# Designing a minibinder for an immunity protein 63 domain

The target is an Immunity protein 63 domain-containing protein from Bacteroidota.

Target sequence: MSQDLLLRGDYDPIFEPYPIKVPDIQSGDTYYFSTESGLHYQVRFGKKRDNYLGNIINFSVLNEEFEDEYSETNRGEIFRIISTIIEIIRIYHEHHVHSDTYEFTGEFKETRDTQTASIRSRLYYRYAIRYLNEGWEPLLEGNKVIIRKLKS

Starting binder sequence: PPGELSEEEKAEIRRVAEAARAEGKSPPRSAIIAQLRKAATDPAQQALTKDEFLKVMLQVFDVVDEWERQQ

Computed backbone of the complex, before any changes:
């Protein structure tokens, strides 16, 4: 049934994802990619304590001291990063088909911006509204994006 | 104000979305690419801070989403 798929069939990424280094074991939880500007991303999935089918996604920039400089020189890069993260989540879900939740924030560094949504979290939420399969619902709670499987 | 789209700019984004649909292309992809090209050549866009630029791009996405809901 197509309800197991995370993304709609008409999903069209704005840019092709960067090459993704997937885990050595397909059921693994850690992914890497590098941007053209030289930033090295780590995307790691963790299980929620109160829901074994729920996942928390952590984004890290391993060489973060260069992040602001490189971001200023390539304004379109954020959209290719988003496309890459979406592809990583799609790949992870293919190997964790019983997952019912994915949660994350759009900021890689805590901004202490309280409960208001960051621009990046709002961008991820727009993508989710547009491209999630009908069996999934997106929620934006403060700065947290939540993708939750609907029960039938 | 910096980081805000004018009504004229929003109308141009809708025209890009309409042209994309007519050509069988993705309206949001086409609109984002068009705005990136404008940002590369328009001094007013080049003067925006990182956050102001991202606010513009979020509005581009919102304009296209609203336009599509009305189709």
């Amino acid at each position: 049934m197509s309800q197991d798929l995370l993304l709609r069939g008409d999903y069209d990424p704005i840019f092709e994802p960067y090459p993704i280094k997937v885990p050595d074991i397909q059921s693994g939880d850690t992914y890497y990619f590098s941007t053209e500007s030289g930033l090295h991303y780590q995307v790691r999935f963790g299980k929620k304590r109160d829901n074994y089918l729920g996942n928390i996604i952590n984004f890290s920039v391993l060489n973060e001291e260069f992040e602001d400089e490189y971001s200023e020189t390539n304004r379109g890069e954020i959209f290719r990063i988003i496309s890459t993260i979406i592809e990583i989540i799609r790949i992870y879900h293919e190997h964790h088909v019983h997952s019912d939740t994915y949660e994350f924030t759009g900021e890689f560094k805590e901004t202490r911006d309280t409960q208001t949504a960051s621009i990046r979290s709002r961008l991820y939420y727009r993508y989710a509204i547009r491209y999630l399969n009908e069996g999934w619902e997106p929620l934006l709670e403060g700065n947290k994006v939540i993708i939750r499987k609907l029960k039938s | 104000p910096p980081g805000e789209l004018s009504e004229e700019e929003k109308a141009e984004i809708r025209r890009v979305a309409e042209a994309a649909r007519a050509e069988g292309k993705s309206p949001p992809r086409s609109a984002i690419i068009a705005q990136l090209r404008k940002a590369a050549t328009d001094p007013a866009q080049q003067a925006l801070t990182k956050d102001e630029f991202l606010k513009v791009m979020l509005q581009v996405f919102d304009v296209v989403d609203e336009w599509e809901r009305q189709q």

All structures and binding changes here are computed predictions, not measurements.

## The binder's helices 2 and 4

Problem: Binder Pro28, in helix 2, rests against target Arg130. What does the mutation Pro28 to Leu do?

Solution: It is predicted to be helpful, and this design becomes the parent, the best so far and the base for the next step. Leucine keeps the contact, perhaps fitting the arginine's hydrocarbon stem better.

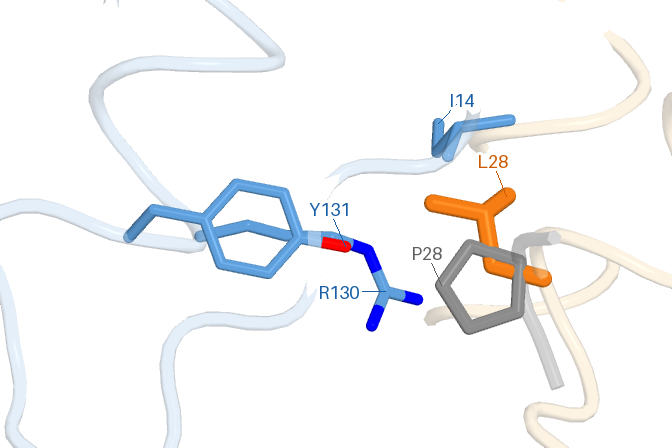
Pro28 to Leu near Ile14, Arg130 and Tyr131, with the old side chain gray, the new one orange and target residues blue. In every panel, a dashed line is a polar contact in that particular model; the text goes by what most predictions agree on, which may be fewer bonds.

Problem: Binder Ile32 packs against target Ile14 and Phe79, while Asp62, in helix 4, forms a salt bridge with target Arg126. What follows from Ile32 to Asp with Asp62 to Val?

Solution: The calculation strongly disfavors the pair and finds no reliable bound arrangement. Putting a charge on a hydrophobic patch and removing a salt bridge could each be responsible.

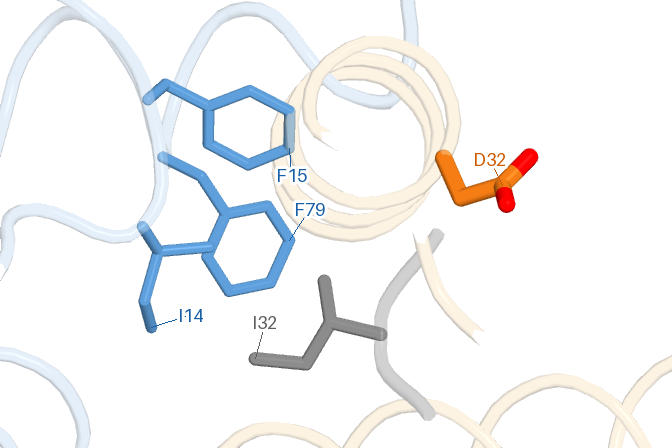
Ile32 to Asp, overlaid on the parent's pose, near target Ile14, Phe15 and Phe79.

Problem: Binder Ala39 grazes target Arg75, and Leu54 lies against target Ile78 and Ile119. How do Ala39 to Tyr and Leu54 to Ala fare?

Solution: Together they are predicted to be harmful. Tyr39 packs on Arg75, but Ala54 loses Ile78. Binder Gln45 and Gln46 also lose backbone hydrogen bonds to Arg75, and Phe61 leaves target Tyr127. The bulky tyrosine may disturb the fit around Arg75.

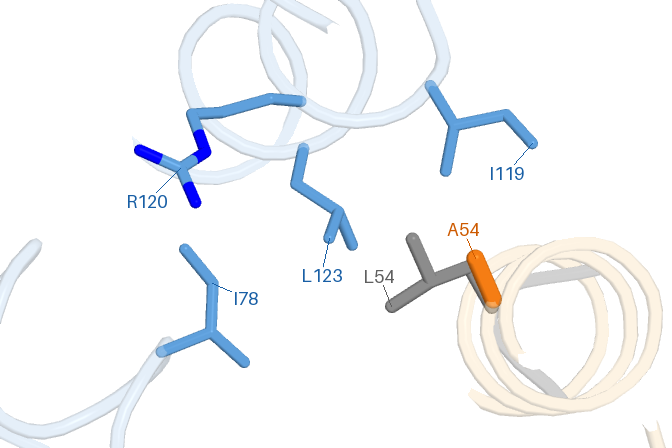
Leu54 to Ala near target Ile78, Ile119 and Leu123.

Problem: Binder Lys50 sits near the like-charged target Arg120. Phe61 packs on target Leu123, Arg126 and Tyr127, with a backbone hydrogen bond to Arg126. What about Lys50 to Ala with Phe61 to Lys?

Solution: This step is predicted to be very harmful, and no dependable pose emerges. A positive charge replacing an aromatic ring beside Arg126 is the likelier cause, though it is not tested alone.

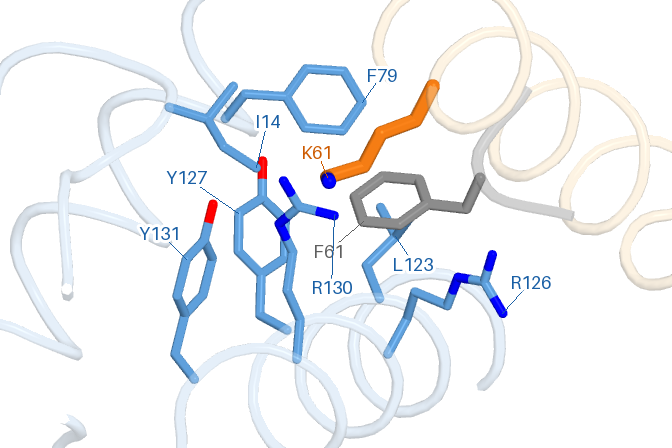
Phe61 to Lys near target Leu123, Arg126 and Tyr127.

Problem: Binder Leu28 contacts target Arg130, the Gln45 backbone bonds to target Arg75, and Asp51 touches target Ile119. What comes of Leu28 to Ala, Gln45 to Tyr and Asp51 to Tyr?

Solution: The trio is disfavored by the calculation. Tyr45 keeps its bond and Tyr51 adds target Gln115, but Ala28 hardly reaches Arg130 and binder Gln46 loses its bond to Arg75. Those losses may outweigh the gain.

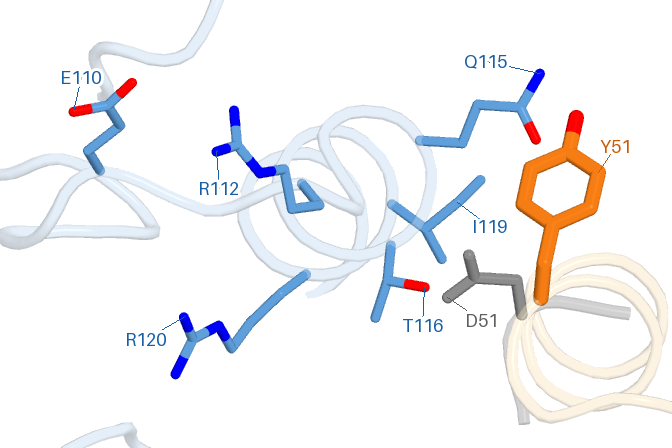
Asp51 to Tyr near target Gln115, Thr116 and Ile119.

Problem: Besides Leu28 on target Arg130, the binder has Leu36 against target Phe15, Arg75, Gly76 and Phe79, and Asp65 paired with target Arg126 and Arg130. What is expected of Leu28 to His, Leu36 to Arg and Asp65 to Leu?

Solution: The combination is predicted to be harmful. His28 and Leu65 both touch Arg130, but Asp65's salt bridges are gone and Arg36 retains only Phe15. Lost charge pairing and poorer packing probably both matter.

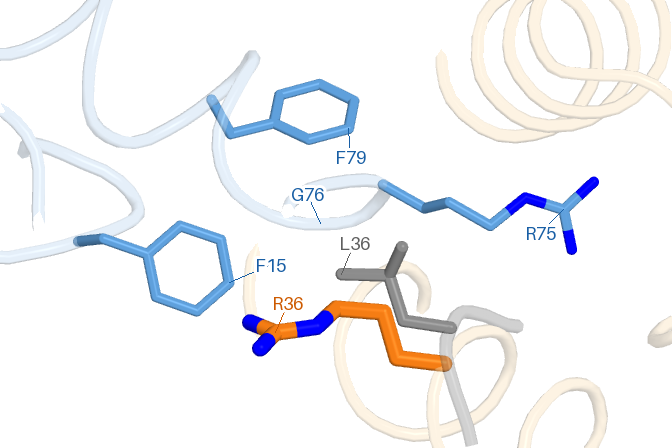
Leu36 to Arg near target Phe15, Arg75, Gly76 and Phe79.

## Around the target's Phe79, Arg120 and Arg130

Problem: Binder Met57, in helix 4, leans on target Phe79. Does Met57 to Glu change the prediction?

Solution: Yes, the calculation disfavors it. Glu57 still touches Phe79, but a carboxylate is probably costly to shield from water there. Binder Asp51 also comes near the like-charged target Asp113.

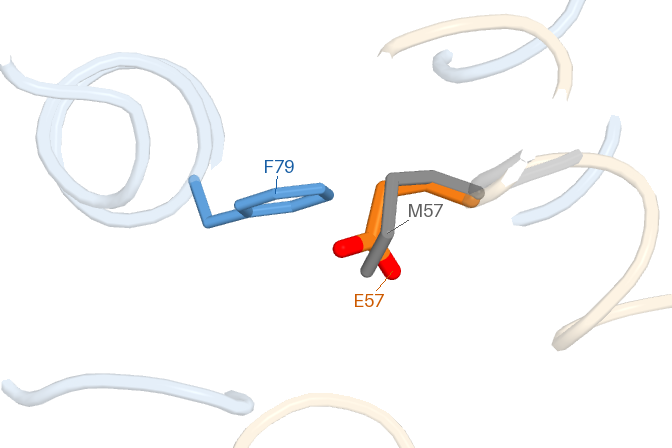
Met57 to Glu beside target Phe79.

Problem: Binder Lys50 still faces the positive target Arg120. What does Lys50 to Glu do alone?

Solution: It is predicted to be harmless but no real gain, so the parent stays. Glu50 forms salt bridges with target Arg75 and Arg120 and touches Ser71. Binder Gln46 loses its bond to Arg75, which may cancel the benefit.

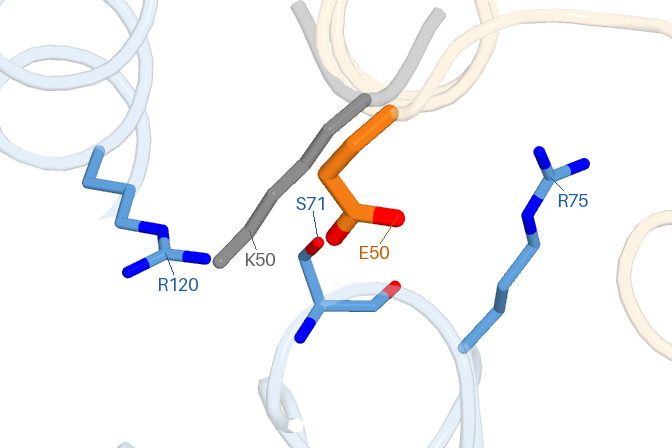
Lys50 to Glu near target Ser71, Arg75 and Arg120.

Problem: Binder Asp51 touches target Ile119, Leu54 covers target Ile78 and Ile119, and Glu68 pairs with target Arg130. How do Asp51 to Asn, Leu54 to Gly and Glu68 to Lys fare?

Solution: The set is predicted to be roughly neutral and is not kept. Gly54 only brushes Ile119 and Lys68 has no lasting contact, while Asn51 adds target Gln115 and a hydrogen bond to Thr116. Either Asn51 compensates, or Leu54 and Glu68 matter less than their contacts suggest.

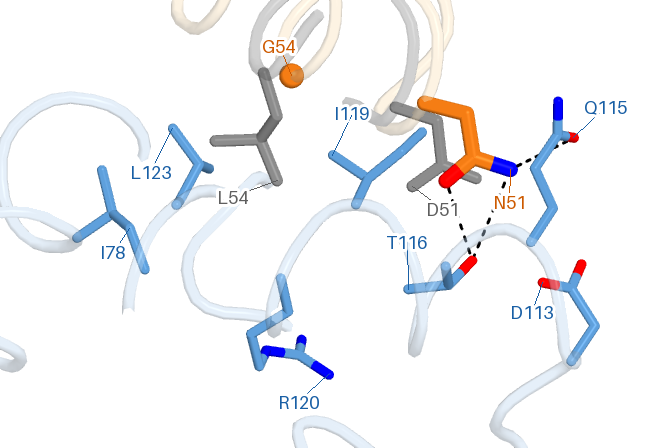
Asp51 to Asn and Leu54 to Gly near target Ile78, Gln115, Thr116 and Ile119.

Problem: Binder Leu28 packs on target Arg130. What happens with Leu28 to Gln?

Solution: The mutation is predicted to be harmful. Gln28 keeps the contact and adds a hydrogen bond to Arg130, but binder Ile32 loses target Phe79. An exposed hydrogen bond may be worth less here than leucine's nonpolar surface.

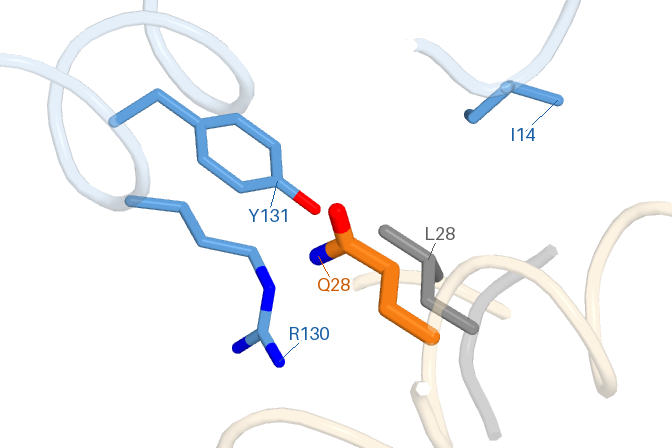
Leu28 to Gln near target Ile14, Arg130 and Tyr131.

## The target's Asp12 loop and its arginines

Problem: Binder Arg29 forms a salt bridge with target Asp12, packs on Ile14 and bonds to its backbone. Lys50 is near target Arg120, and Phe53 lies on target Arg75. What results from Arg29 to Asn, Lys50 to Glu and Phe53 to Trp?

Solution: The calculation favors this design, which becomes the parent. Asn29 bonds to the Asp12 backbone and still touches Ile14, as binder Ile33 now does. Glu50 pairs with Arg120, and Trp53 lies on Arg75. Since Glu50 alone changes little, Asn29, Trp53 or the combination probably supplies the gain.

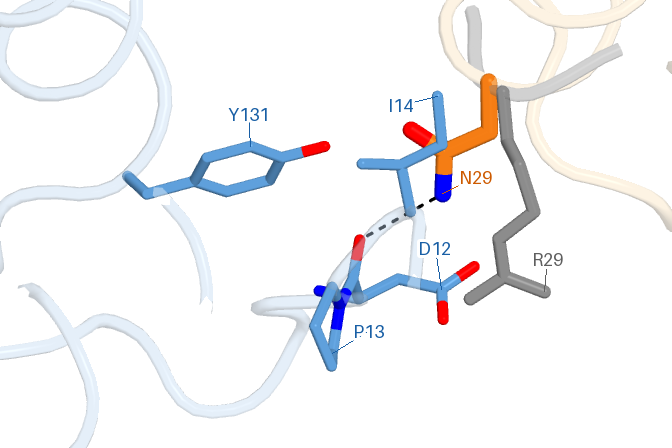
Arg29 to Asn near target Asp12, Pro13 and Ile14.

Problem: Binder Asp62 and Glu68 form salt bridges with target Arg126 and Arg130, respectively. What about Asp62 to Gln with Glu68 to Ser?

Solution: The pair is strongly disfavored by the calculation. Gln62 scarcely meets Arg126, and Ser68 makes no stable contact. Losing Glu68 was tolerated in an earlier combination, so suspicion falls mainly on the missing charge at position 62.

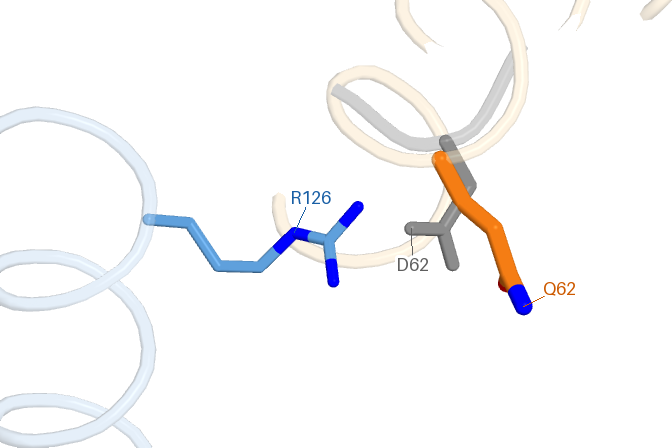
Asp62 to Gln beside target Arg126.

Problem: Binder Ile33 touches target Ile14, and Gln45, in helix 3, bonds to target Arg75 through its backbone. How do Ile33 to Tyr and Gln45 to Met fare?

Solution: They are predicted to be helpful, and both pass into the new parent. Tyr33 packs on target Ile14 and Phe15 and bonds to the Ile14 backbone. Met45 keeps its bond, while binder Gln46 and Trp53 gain hydrogen bonds to Arg75. Tyrosine's ring and hydroxyl plausibly suit this loop, though Met45 may contribute.

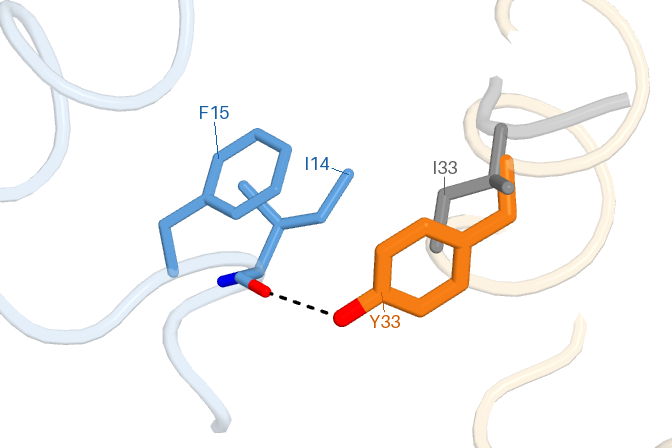
Ile33 to Tyr near target Ile14 and Phe15.

Problem: The binder's Gln46 backbone bonds to target Arg75, Leu54 packs on target Ile78 and Ile119, and Leu58 on target Arg122 and Leu123. What do Gln46 to Leu, Leu54 to Gln and Leu58 to Asn do?

Solution: This step is predicted to be very harmful. Leu46 barely reaches Arg75, and Gln54 and Asn58 touch only Ile119. Binder Glu50 loses its salt bridge and Trp53 its hydrogen bond. Making both leucines polar probably unseats helix 4.

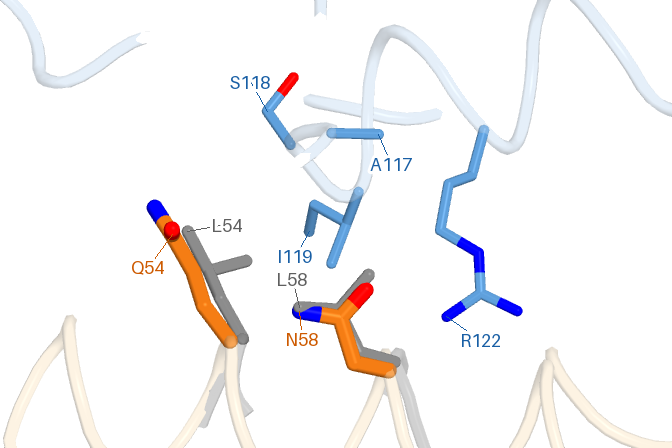
Leu58 to Asn and Leu54 to Gln, with the parent overlaid on the new pose, near target Ile119 and Arg122.

Problem: Binder Ser26, in a loop, skims target Asp12 and Tyr131, while the Gln46 and Leu48 backbones bond to target Arg75. What follows from Ser26 to His, Gln46 to Tyr and Leu48 to Trp?

Solution: The calculation neither favors nor disfavors them, and the parent stays. His26 packs on Asp12 and bonds to Tyr131, with no evident net reward. Both backbone bonds survive, probably because they do not directly use the side chains.

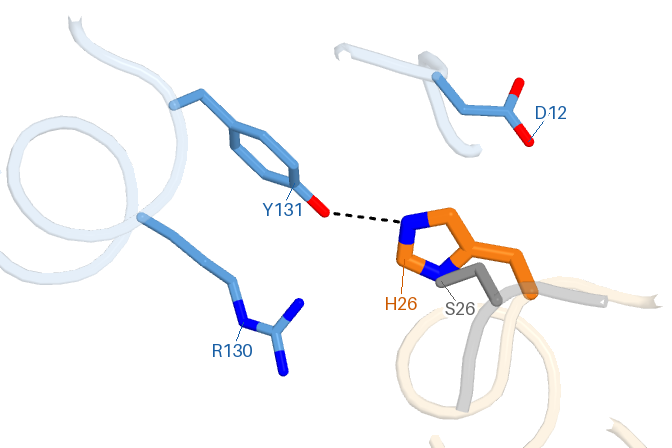
Ser26 to His near target Asp12, Arg130 and Tyr131.

## Binder position 29 and the face of helix 4

Problem: Binder Asn29 bonds to the target's Asp12 backbone and touches Ile14, while Leu54 contacts target Ile78 and Ile119. What is the effect of Asn29 to Val with Leu54 to Tyr?

Solution: The calculation disfavors it heavily. Val29 loses the hydrogen bond and only grazes the loop, and binder Tyr33 stops packing on Ile14. Tyr54 adds target Leu123 but may crowd the site.

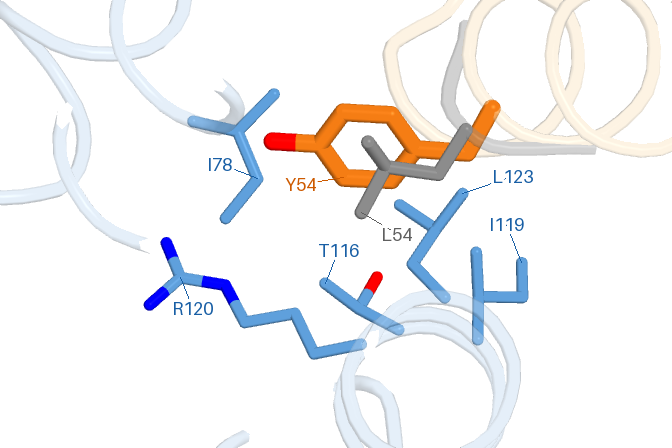
Leu54 to Tyr near target Ile78, Ile119 and Leu123.

Problem: Binder Asn29 and Leu54 retain those parent contacts, and Asp62 pairs with target Arg126. How do Asn29 to Asp, Leu54 to Ala and Asp62 to Gln fare?

Solution: They are predicted to be very harmful. Asp29 trades its bond to target Asp12 for one to Tyr131, Ala54 loses target Ile78, and Gln62 hardly touches Arg126. The lost salt bridge is again a suspect, as is placing an acid near Asp12.

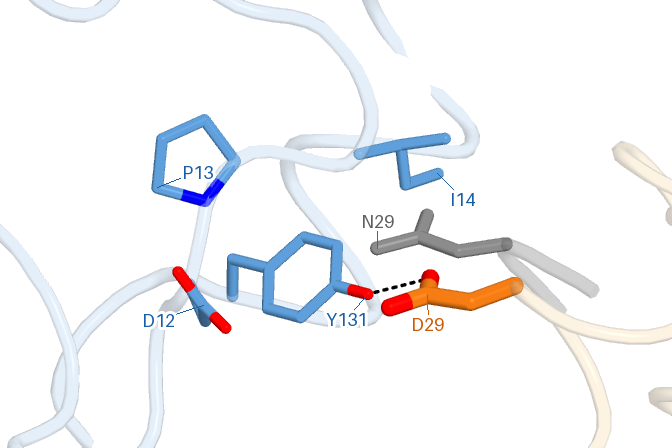
Asn29 to Asp near target Asp12, Ile14 and Tyr131.

Problem: Binder Asn29 bonds to the target's Asp12 backbone, and the Leu48 backbone to target Arg75. What about Asn29 to Ile with Leu48 to Trp?

Solution: This pair is disfavored by the calculation. Trp48 keeps its bond, while Ile29 packs on Asp12 and Ile14 without one. Trp48 was tolerated earlier, so the likelier cause is losing asparagine's hydrogen bond donor.

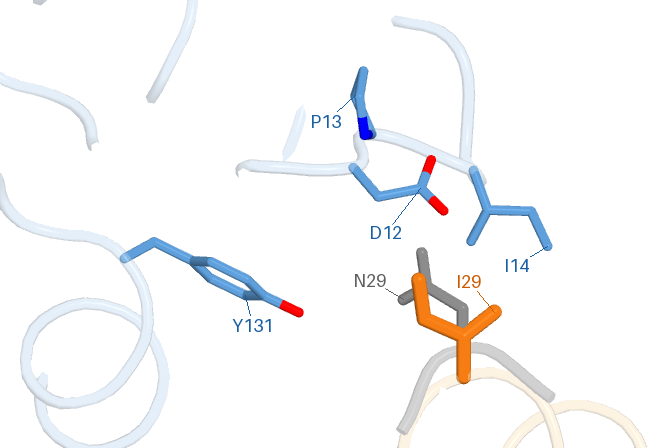
Asn29 to Ile near target Asp12, Pro13 and Ile14.

Problem: Binder Leu36 packs on target Phe15, Arg75 and Gly76, Lys55 touches target Ile119, and Asp65 pairs with target Arg126 and Arg130. What do Leu36 to Asp, Lys55 to Tyr and Asp65 to Tyr do?

Solution: A very harmful effect is predicted. Asp36 has no steady partner, Tyr55 just brushes Ile119, and Tyr65 touches target Ile129 instead of the arginines. Binder Leu28 also leaves Arg130. Losing a hydrophobic anchor and the charge pairing together probably explains the drop.

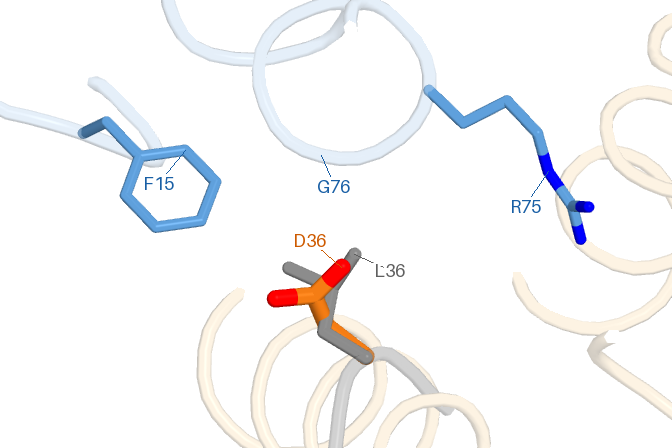
Leu36 to Asp near target Phe15, Arg75 and Gly76.

## The whole interface

The best design carries Pro28 to Leu, Arg29 to Asn, Ile33 to Tyr, Gln45 to Met, Lys50 to Glu and Phe53 to Trp. The calculation strongly favors it over the start and models its interface with confidence.

Final binder sequence: PPGELSEEEKAEIRRVAEAARAEGKSPLNSAIYAQLRKAATDPAMQALTEDEWLKVMLQVFDVVDEWERQQ

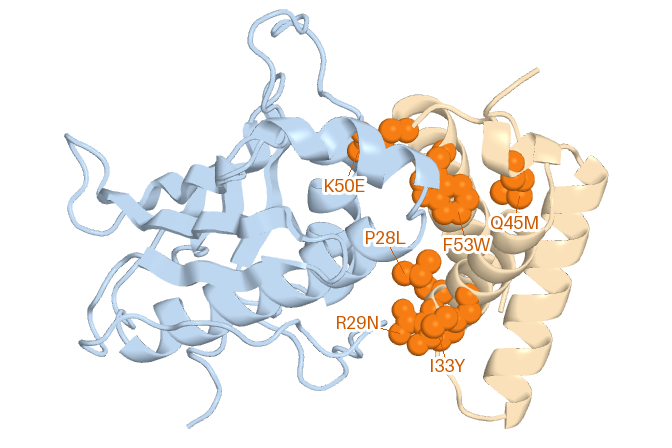
The final complex, with the target pale blue, the binder pale orange and side chains that differ from the start as orange spheres.

The predictions favor a nonpolar center, with binder Ile32, Leu36, Met57, Leu58 and Phe61 covering target Ile14, Phe15, Phe79, Leu123 and Tyr127. Leu54 joins them on target Ile78 and Ile119, though glycine is tolerated there in one combination. Along helix 4, they favor acids at binder positions 62 and 65 facing target Arg126 and Arg130. Glu50 and Glu68 also pair with arginines but appear less important.

In helix 2, they favor leucine at position 28 against target Arg130, a hydrogen bond donor such as Asn29 for the Asp12 backbone, and Tyr33 against Ile14 and Phe15. Target Arg75 is held by binder Trp53 and the backbones of positions 45, 46 and 48, where side chain identity seems more flexible.

The predictions argue against charged or polar replacements in the nonpolar center, removing the acids at positions 62 and 65, and nonpolar or acidic residues at position 29. Most of these lessons come from combined mutations, so each position's share remains an inference.